A binder for this site on EngB, a probable GTP-binding protein from Legionella pneumophila, faced a problem of mixed chemistry. The surface was mostly helical, with nonpolar side chains lying among charged ones. Burying nonpolar groups is generally favorable, but stripping water from a charge is costly unless a partner replaces it.

The target sequence was: MPINLYSKAVFLKSAARVNQLPEDSGYEVAFAGRSNAGKSSALNCLTNNKNLARTSKTPGRTQLINLFSLDEQRRLVDLPGYGYAKVAMEVKLEWQKNLAHYLEARQCLRGLILLMDVRHPLKDLDQILVNWALHRELPVHILLTKADKLSRSEVKNAVLKVRQYYELAEHLVSVQAFSSVKKDGVEELISLLDRWYEWN

The starting design, a 78-residue minibinder, was: MSEAEHRRRNFELLRRILALIERLREMKRRGEDTTEIEEEIERAFYEHIQHGGAFMSDEEVDVISLNLIMTVFAVLYR

Predicted starting complex, target first:
């Protein structure tokens, strides 16, 4: 069993803009997804900290980029959610600008964990992010969340379908199921993150 | 303004944004200061999205805006 190095995550800072981030060095892994994809629950499950992501949820003008320190060189990054239906246009554009700015400018970014609800995967905005990451040669790990909502066979079929959708990019795109409720898939996620963060 | 007028204006603004992005790409290649054109692109984004809201769903607007925004940042940082 892998040791869970992510349980030591501690809040580092929130940034409204990319220029407020710490020095662009070391290793970052970013978590992104549609607003209701279960990103907060997945982060809390991974870090074994119920309150880690709750402090980042601020309805208002701009969602923040939240950073959590793992060690002196390694950070977890919680990016603003996308696809909010009930916010002002100006707020949505600022969220999209910050998301795009981070993804294009941040050199220490080593991979993207992209959350999709297993019942509704591959929405258009999700595919835009995967395609842009592929153009950057940035590894993407698709986390099909809320797997407890489906039968075992339905989950297996959903994983296979998404994996097949990106089969020509399998050197950069990986897919797994995840349930924060049942804590299913945590070990697989930890193993992937251990490789991206290059611990040792 | 009618829906048809919103559609026509939205299309005109989209074409203008794409032309500005190509000019931004050329200016970046030449090492020119891009501050003013970036501001012009941003203003055109807001206007394009406002007209789009009159006849497109929120998701359709988000898809278009995210693609354009990602393209701008790709030009600025690649």
């Amino acid at each position: 069993m892998p040791i869970n190095l992510y349980s030591k995550a501690v809040f580092l800072k929130s940034a409204a803009r990319v220029n407020q981030l710490p020095e662009d060095s070391g290793y970052e892994v970013a978590f992104a997804g549609r607003s209701n994809a279960g990103k907060s629950s997945a982060l809390n499950c991974l870090t074994n900290n119920k309150n880690l992501a709750r402090t980042s949820k601020t309805p208002g003008r701009t969602q923040l980029i939240n950073l959590f320190s793992l060690d002196e060189q390694r950070r977890l990054v919680d990016l603003p959610g996308y696809g909010y239906a009930k916010v002002a246009m100006e707020v949505k554009l600022e969220w999209q600008k910050n998301l795009a700015h981070y993804l294009e400018a941040r050199q220490c970014l080593r991979g993207l964990i992209l959350l999709m609800d297993v019942r509704h995967p591959l929405k258009d905005l999700d595919q835009i992010l995967v395609n842009w990451a592929l153009h950057r040669e940035l590894p993407v790990h698709i986390l099909l969340t809320k797997a407890d909502k489906l039968s075992r066979s339905e989950v297996k079929n959903a994983v296979l379908k998404v994996r097949q959708y990106y089969e020509l990019a399998e050197h950069l795109v990986s897919v797994q199921a995840f349930s924060s409720v049942k804590k299913d898939g945590v070990e697989e996620l930890i193993s992937l993150l251990d490789r991206w963060y290059e611990w040792n | 303004m009618s829906e048809a007028e919103h559609r026509r204006r939205n299309f005109e603004l989209l074409r203008r944004i794409l032309a500005l992005i190509e000019r931004l790409r050329e200016m970046k290649r030449r090492g020119e200061d891009t501050t003013e054109i970036e501001e012009e692109i941003e203003r055109a984004f807001y206007e394009h999205i406002q007209h789009g809201g009159a006849f497109m769903s929120d998701e359709e607007v988000d898809v278009i805006s995210l693609n354009l925004i990602m393209t701008v940042f790709a030009v600025l940082y690649r």

All structures and effects described here were predicted by computer, not measured.

The binder met the target mainly through helix 3, with helix 2 alongside. Each trial altered the best design so far, and its changes were carried forward only if they improved on it.

Trial 1 changed M to A at position 70 and F to S at position 73, and predicted affinity decreased sharply. These two helix 3 residues had together covered the target's K97, A100, H101, E104 and W132. Their short replacements reached only W132 and A100, so lost packing was the likely cause, though the cost could not be divided between them.

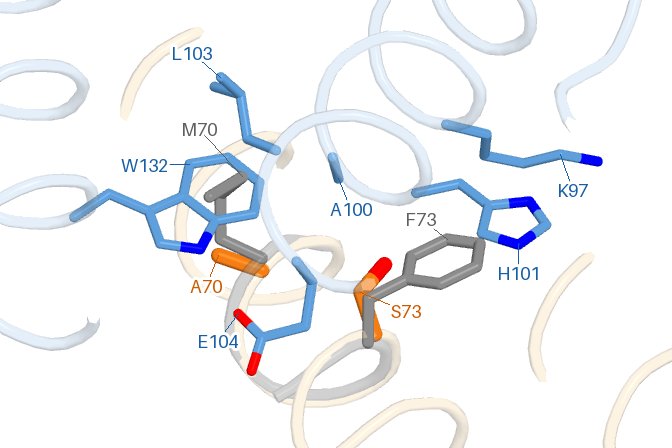
Binder changes M to A at position 70 and F to S at position 73 are shown near target A100 and W132, with old side chains gray, new ones orange and target residues blue. Dashes in these pictures mark polar contacts in a single prediction; the discussion ignores those that don't recur across predictions.

Trial 2, Y to M at position 46 with F to R at position 73, was predicted to be very harmful. On helix 2, M46 kept the target's L93 but traded E90 for M89. Binder R73 hydrogen-bonded to target H101 yet lost the packing on K97 and E104. A positive charge so near the target's lysine may have been unwelcome.

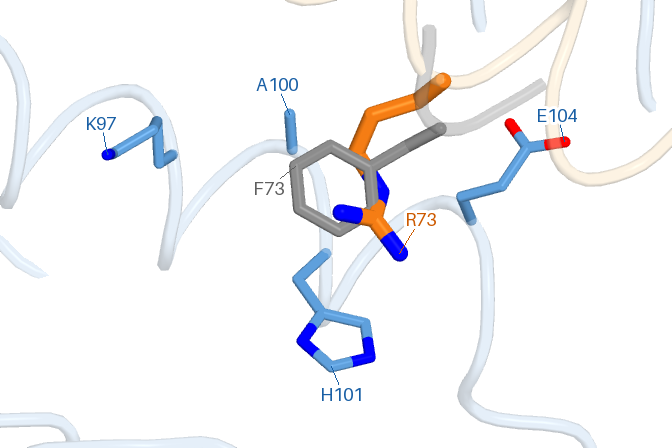
F to R at position 73 is shown with target K97, A100, H101 and E104.

In trial 3, D to L at position 58 and I to E at position 69 greatly decreased predicted affinity. Binder D58 had only grazed the target, whereas I69 had rested against target Q96 and K97. Burying a carboxylate there could have been costly, but the complex could not be modelled reliably enough to tell.

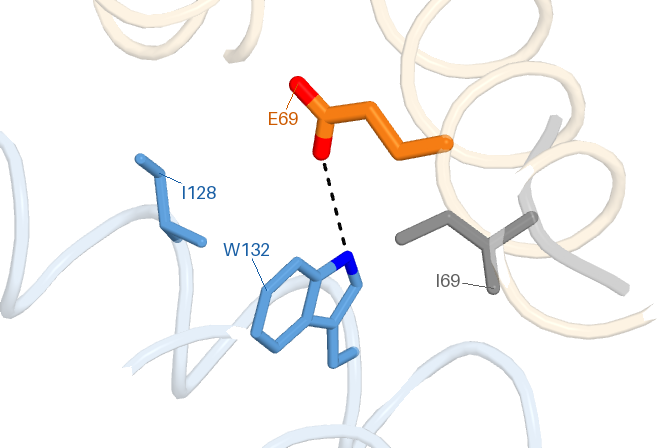
I to E at position 69 is shown with target I128 and W132, the old binder overlaid on the new pose.

Trial 4 combined D to E at position 62, N to F at position 67 and R to K at position 78, and was predicted to be harmful. Binder E62 preserved the salt bridge to target K92, but F67 only brushed target I128. At the binder's tail, K78 gave up the arginine's salt bridge to target E104 and its packing on W132 and R136, a plausible source of the decline.

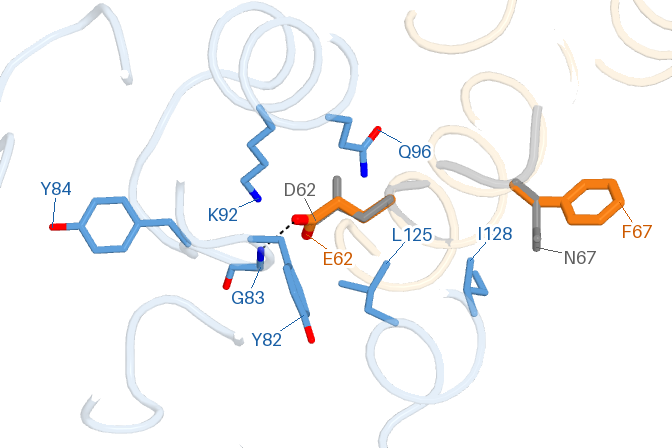
D to E at position 62 and N to F at position 67 are shown with target G83, K92 and I128.

Trial 5 changed I to Y at position 69, F to H at position 73 and A to H at position 74. Predicted affinity decreased. Binder Y69 added contact with target L93, and H74 hydrogen-bonded to target E104 and H135, while H73 lost target K97. The new bonds may not have repaid the cost of partly burying polar rings.

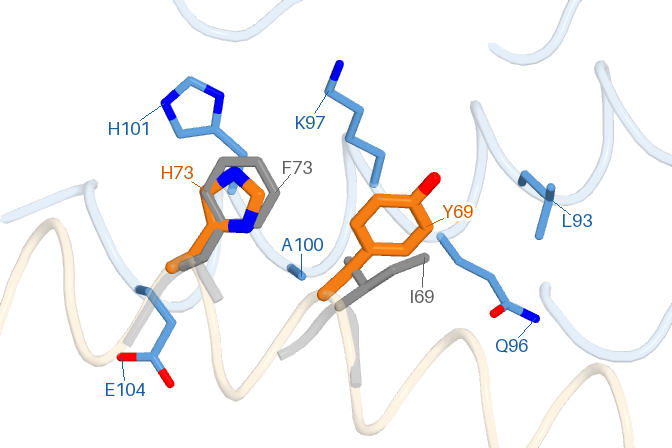
I to Y at position 69 and F to H at position 73 are shown with target L93, K97 and H101.

Trial 6, V to A at position 63 with F to A at position 73, was predicted to be harmless. Binder A63 drew back from target L125 and I128, and A73 retained only target A100 and E104. The ring at position 73 thus seemed dispensable, suggesting that the earlier losses involved polar replacements or their accompanying changes.

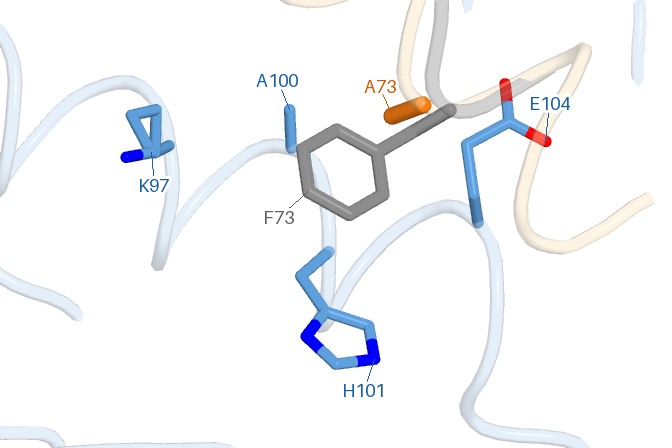
F to A at position 73 is shown with target K97, A100, H101 and E104.

With M to W at position 70 and F to M at position 73, trial 7 brought a large decrease in predicted affinity. Binder W70 lost target E104 but reached L103, I128 and L129 and hydrogen-bonded to the backbone of A100. M73 kept most of the phenylalanine's contacts. These contacts did not explain the result, although tryptophan may have been too bulky to fit comfortably.

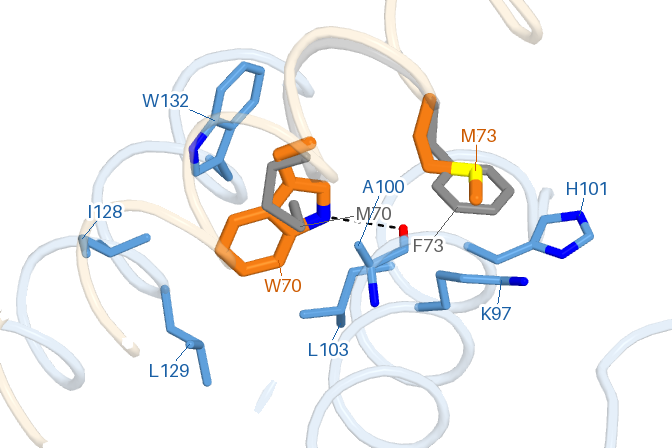
M to W at position 70 and F to M at position 73 are shown with target A100, L103 and W132.

Trial 8 changed I to F at position 69 and M to F at position 70, and predicted affinity increased slightly. Both rings kept their predecessors' contacts, with F69 adding target L93 and F70 adding target L103 and I128. They probably covered more nonpolar surface without burying a polar group. Both changes were carried forward.

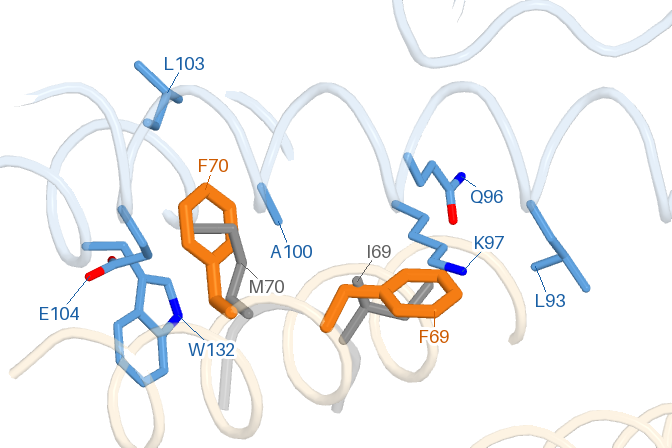
I to F at position 69 and M to F at position 70 are shown with target L93, L103 and W132.

In trial 9, L to M at position 66 and R to N at position 78 left predicted affinity about the same. Binder M66 exchanged target I128 for L99 and L125, remaining among nonpolar neighbors. N78 replaced the salt bridge to target E104 with a hydrogen bond but also removed a positive charge beside target R136, so the effects may have cancelled.

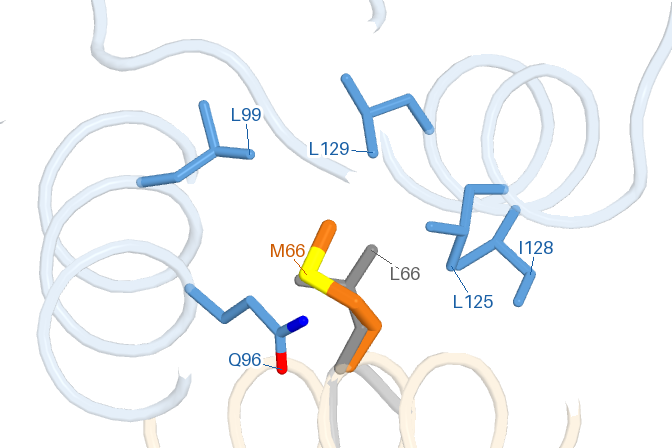
L to M at position 66 is shown with target Q96, L99, L125, I128 and L129.

Trial 10 made three changes, E to D at position 42, F to I at position 45 and F to M at position 73, which together were predicted to be helpful. Binder D42 retained the salt bridge to target K97, while M73 lost contact with that lysine. I45 withdrew from target L93, which binder I49 now touched. Helix 2 may have settled more comfortably, but no single change could be credited. All three were kept.

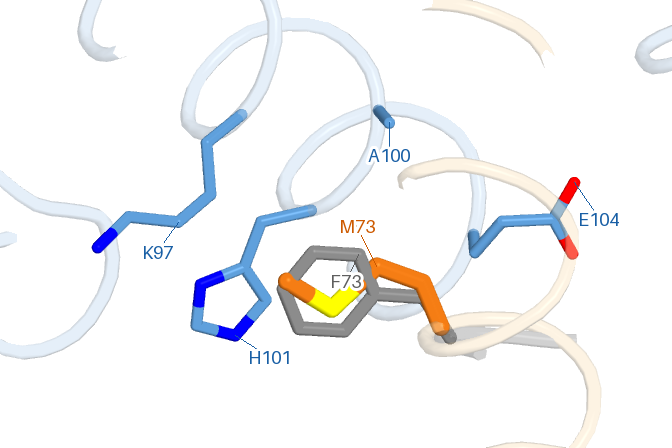
F to M at position 73 is shown with target K97, A100, H101 and E104.

Trial 11 changed Y to L at position 46, F to A at position 69 and M to Q at position 73, decreasing predicted affinity. Both L46 and A69 lost contact with target L93, and the tyrosine's hydrogen bond to target E94 disappeared. Binder Q73 touched the same residues as methionine but brought a polar amide beside target A100.

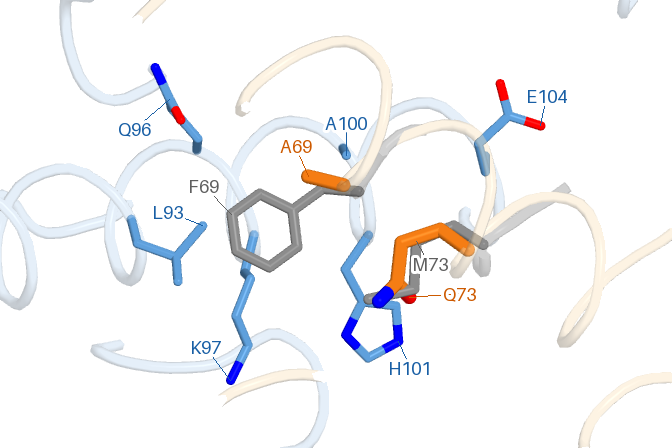
F to A at position 69 and M to Q at position 73 are shown with target L93, A100 and H101.

Trial 12 repeated Y to L at position 46 and F to A at position 69, now with N to E at position 67, and was predicted to be harmless. Like the asparagine, E67 lay against target I128 and hydrogen-bonded to W132. Binder L46 and I45 covered target L93, which A69 could not reach. The comparison suggested that glutamine at position 73 had been the liability in trial 11, unless E67 was compensating here.

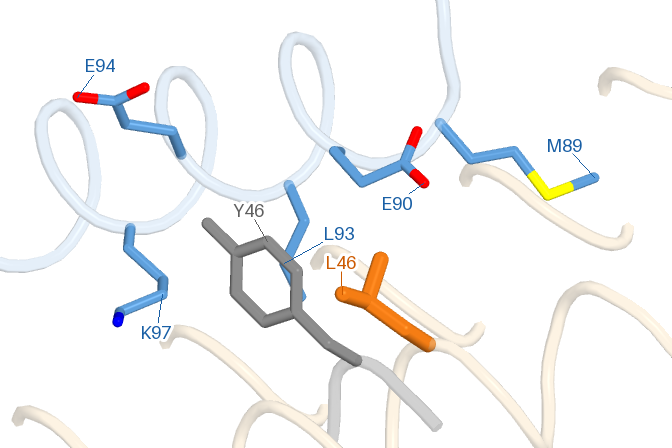
Y to L at position 46 is shown with target M89, E90, L93 and E94.

In trial 13, I to A at position 49 and F to P at position 69 hardly altered predicted affinity. Binder A49 still reached target M89 and L93, while P69 touched only target K97. Proline usually strains a helix, and the contacts did not explain why it was tolerated.

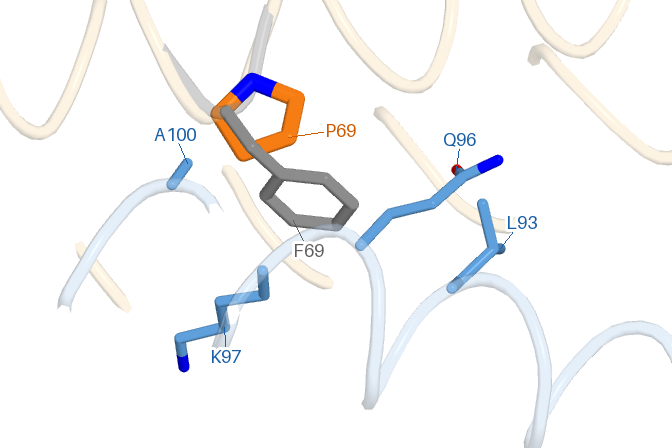
F to P at position 69 is shown with target L93, Q96, K97 and A100.

Trial 14, T to S at position 35 with V to A at position 63, was predicted to be harmless. Neither residue at position 35 engaged the target consistently, and A63 only skimmed target L125 and I128. As in trial 6, the valine's packing appeared to contribute little.

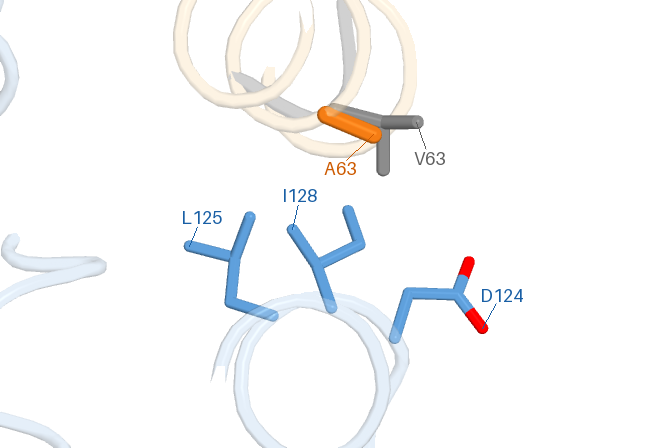
V to A at position 63 is shown with target D124, L125 and I128.

Trial 15 changed E to Q at position 38 and M to F at position 73, and predicted affinity held about steady. Position 38 made no lasting contact with the target. The restored F73 regained target K97, apparently to little effect, and neither change was kept.

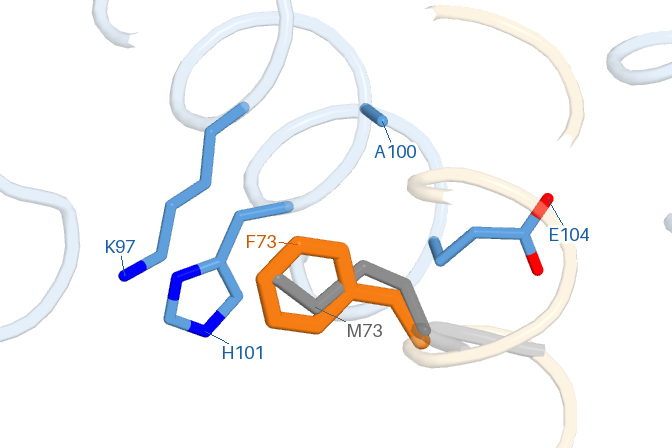
M to F at position 73 is shown with target K97, A100, H101 and E104.

Trial 16 combined N to I at position 67, F to K at position 69 and F to Y at position 70, and was predicted to be very harmful. No dependable binding arrangement emerged, so any explanation was tentative. Isoleucine could not keep the side-chain hydrogen bond to target W132, lysine would have faced target K97, and tyrosine would have brought a hydroxyl toward target L103 and I128.

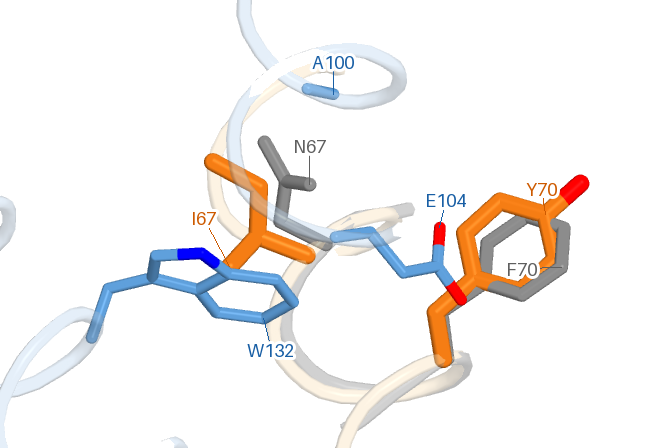
N to I at position 67 and F to Y at position 70 are shown with target A100, E104 and W132, the old binder overlaid on the new pose.

In trial 17, G to A at position 53 and M to F at position 73 slightly increased predicted affinity. Binder A53 lightly touched target M89, and F73 again reached target K97. Since the phenylalanine had brought no evident gain in trial 15, the alanine may have contributed, perhaps by steadying helix 2, as it favors helices more than glycine does. Both changes were carried forward.

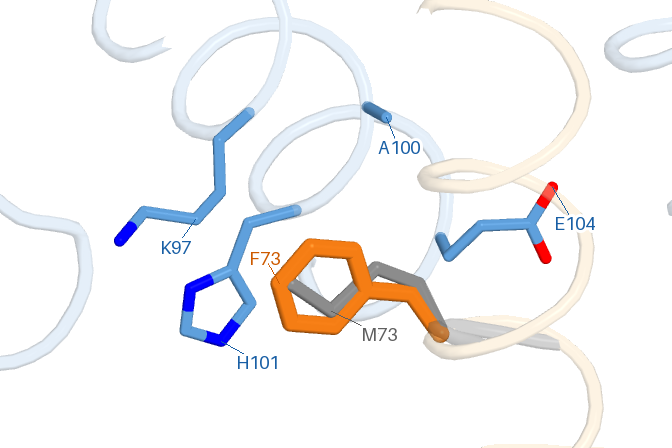
M to F at position 73 is shown beside target K97, A100, H101 and E104.

Trial 18 changed N to M at position 67, F to L at position 69 and T to F at position 71. Predicted affinity decreased. Binder M67 lost the hydrogen bond to target W132, L69 fell short of target L93, and F71 merely grazed W132, as threonine had. The neighboring F70 also lost target E104 and L129. Extra nonpolar bulk apparently offered little where it found no additional surface to cover.

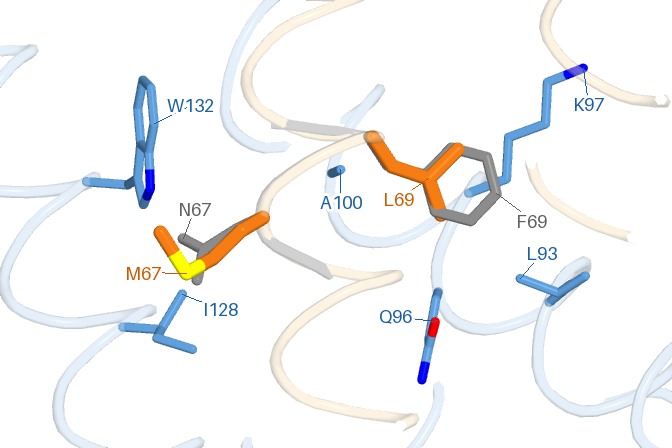
N to M at position 67 and F to L at position 69 are shown with target L93, I128 and W132.

The best design overall came from trial 17, with predicted affinity far above that of the start. It differed from the start at D42, I45, A53, F69 and F70, and its sequence was: MSEAEHRRRNFELLRRILALIERLREMKRRGEDTTEIEEEIDRAIYEHIQHGAAFMSDEEVDVISLNLFFTVFAVLYR

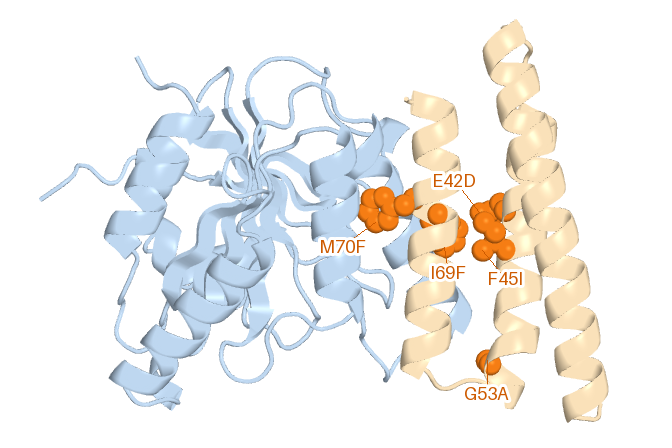
The final complex is shown with the target pale blue, the binder pale orange and the side chains that differ from the start as orange spheres.

For this target, the predictions favored a nonpolar face on helix 3, with binder L66 and F70 against the target patch formed by L103, L125, I128, L129 and W132. Position 70 appeared to need a sizeable nonpolar side chain, phenylalanine or methionine, since every combination with alanine, tryptophan or tyrosine there fared far worse. Position 73 accepted phenylalanine, methionine or alanine, while all variants with a polar residue there lost ground. Position 69 reached target L93 as phenylalanine and could tolerate small residues, but both variants carrying a charge there did very poorly.

Around this core, the favored design covered target M89 and L93 with helix 2 residues Y46 and I49. It paired binder D42, D62 and R78 with target K97, K92 and E104, respectively, and hydrogen-bonded binder S65, N67 and Y77 to target Q96, W132 and H101. Although changes were always tested in groups, the predictions favored keeping such polar partners around the rim and avoiding charged or polar side chains at positions 69, 70 and 73.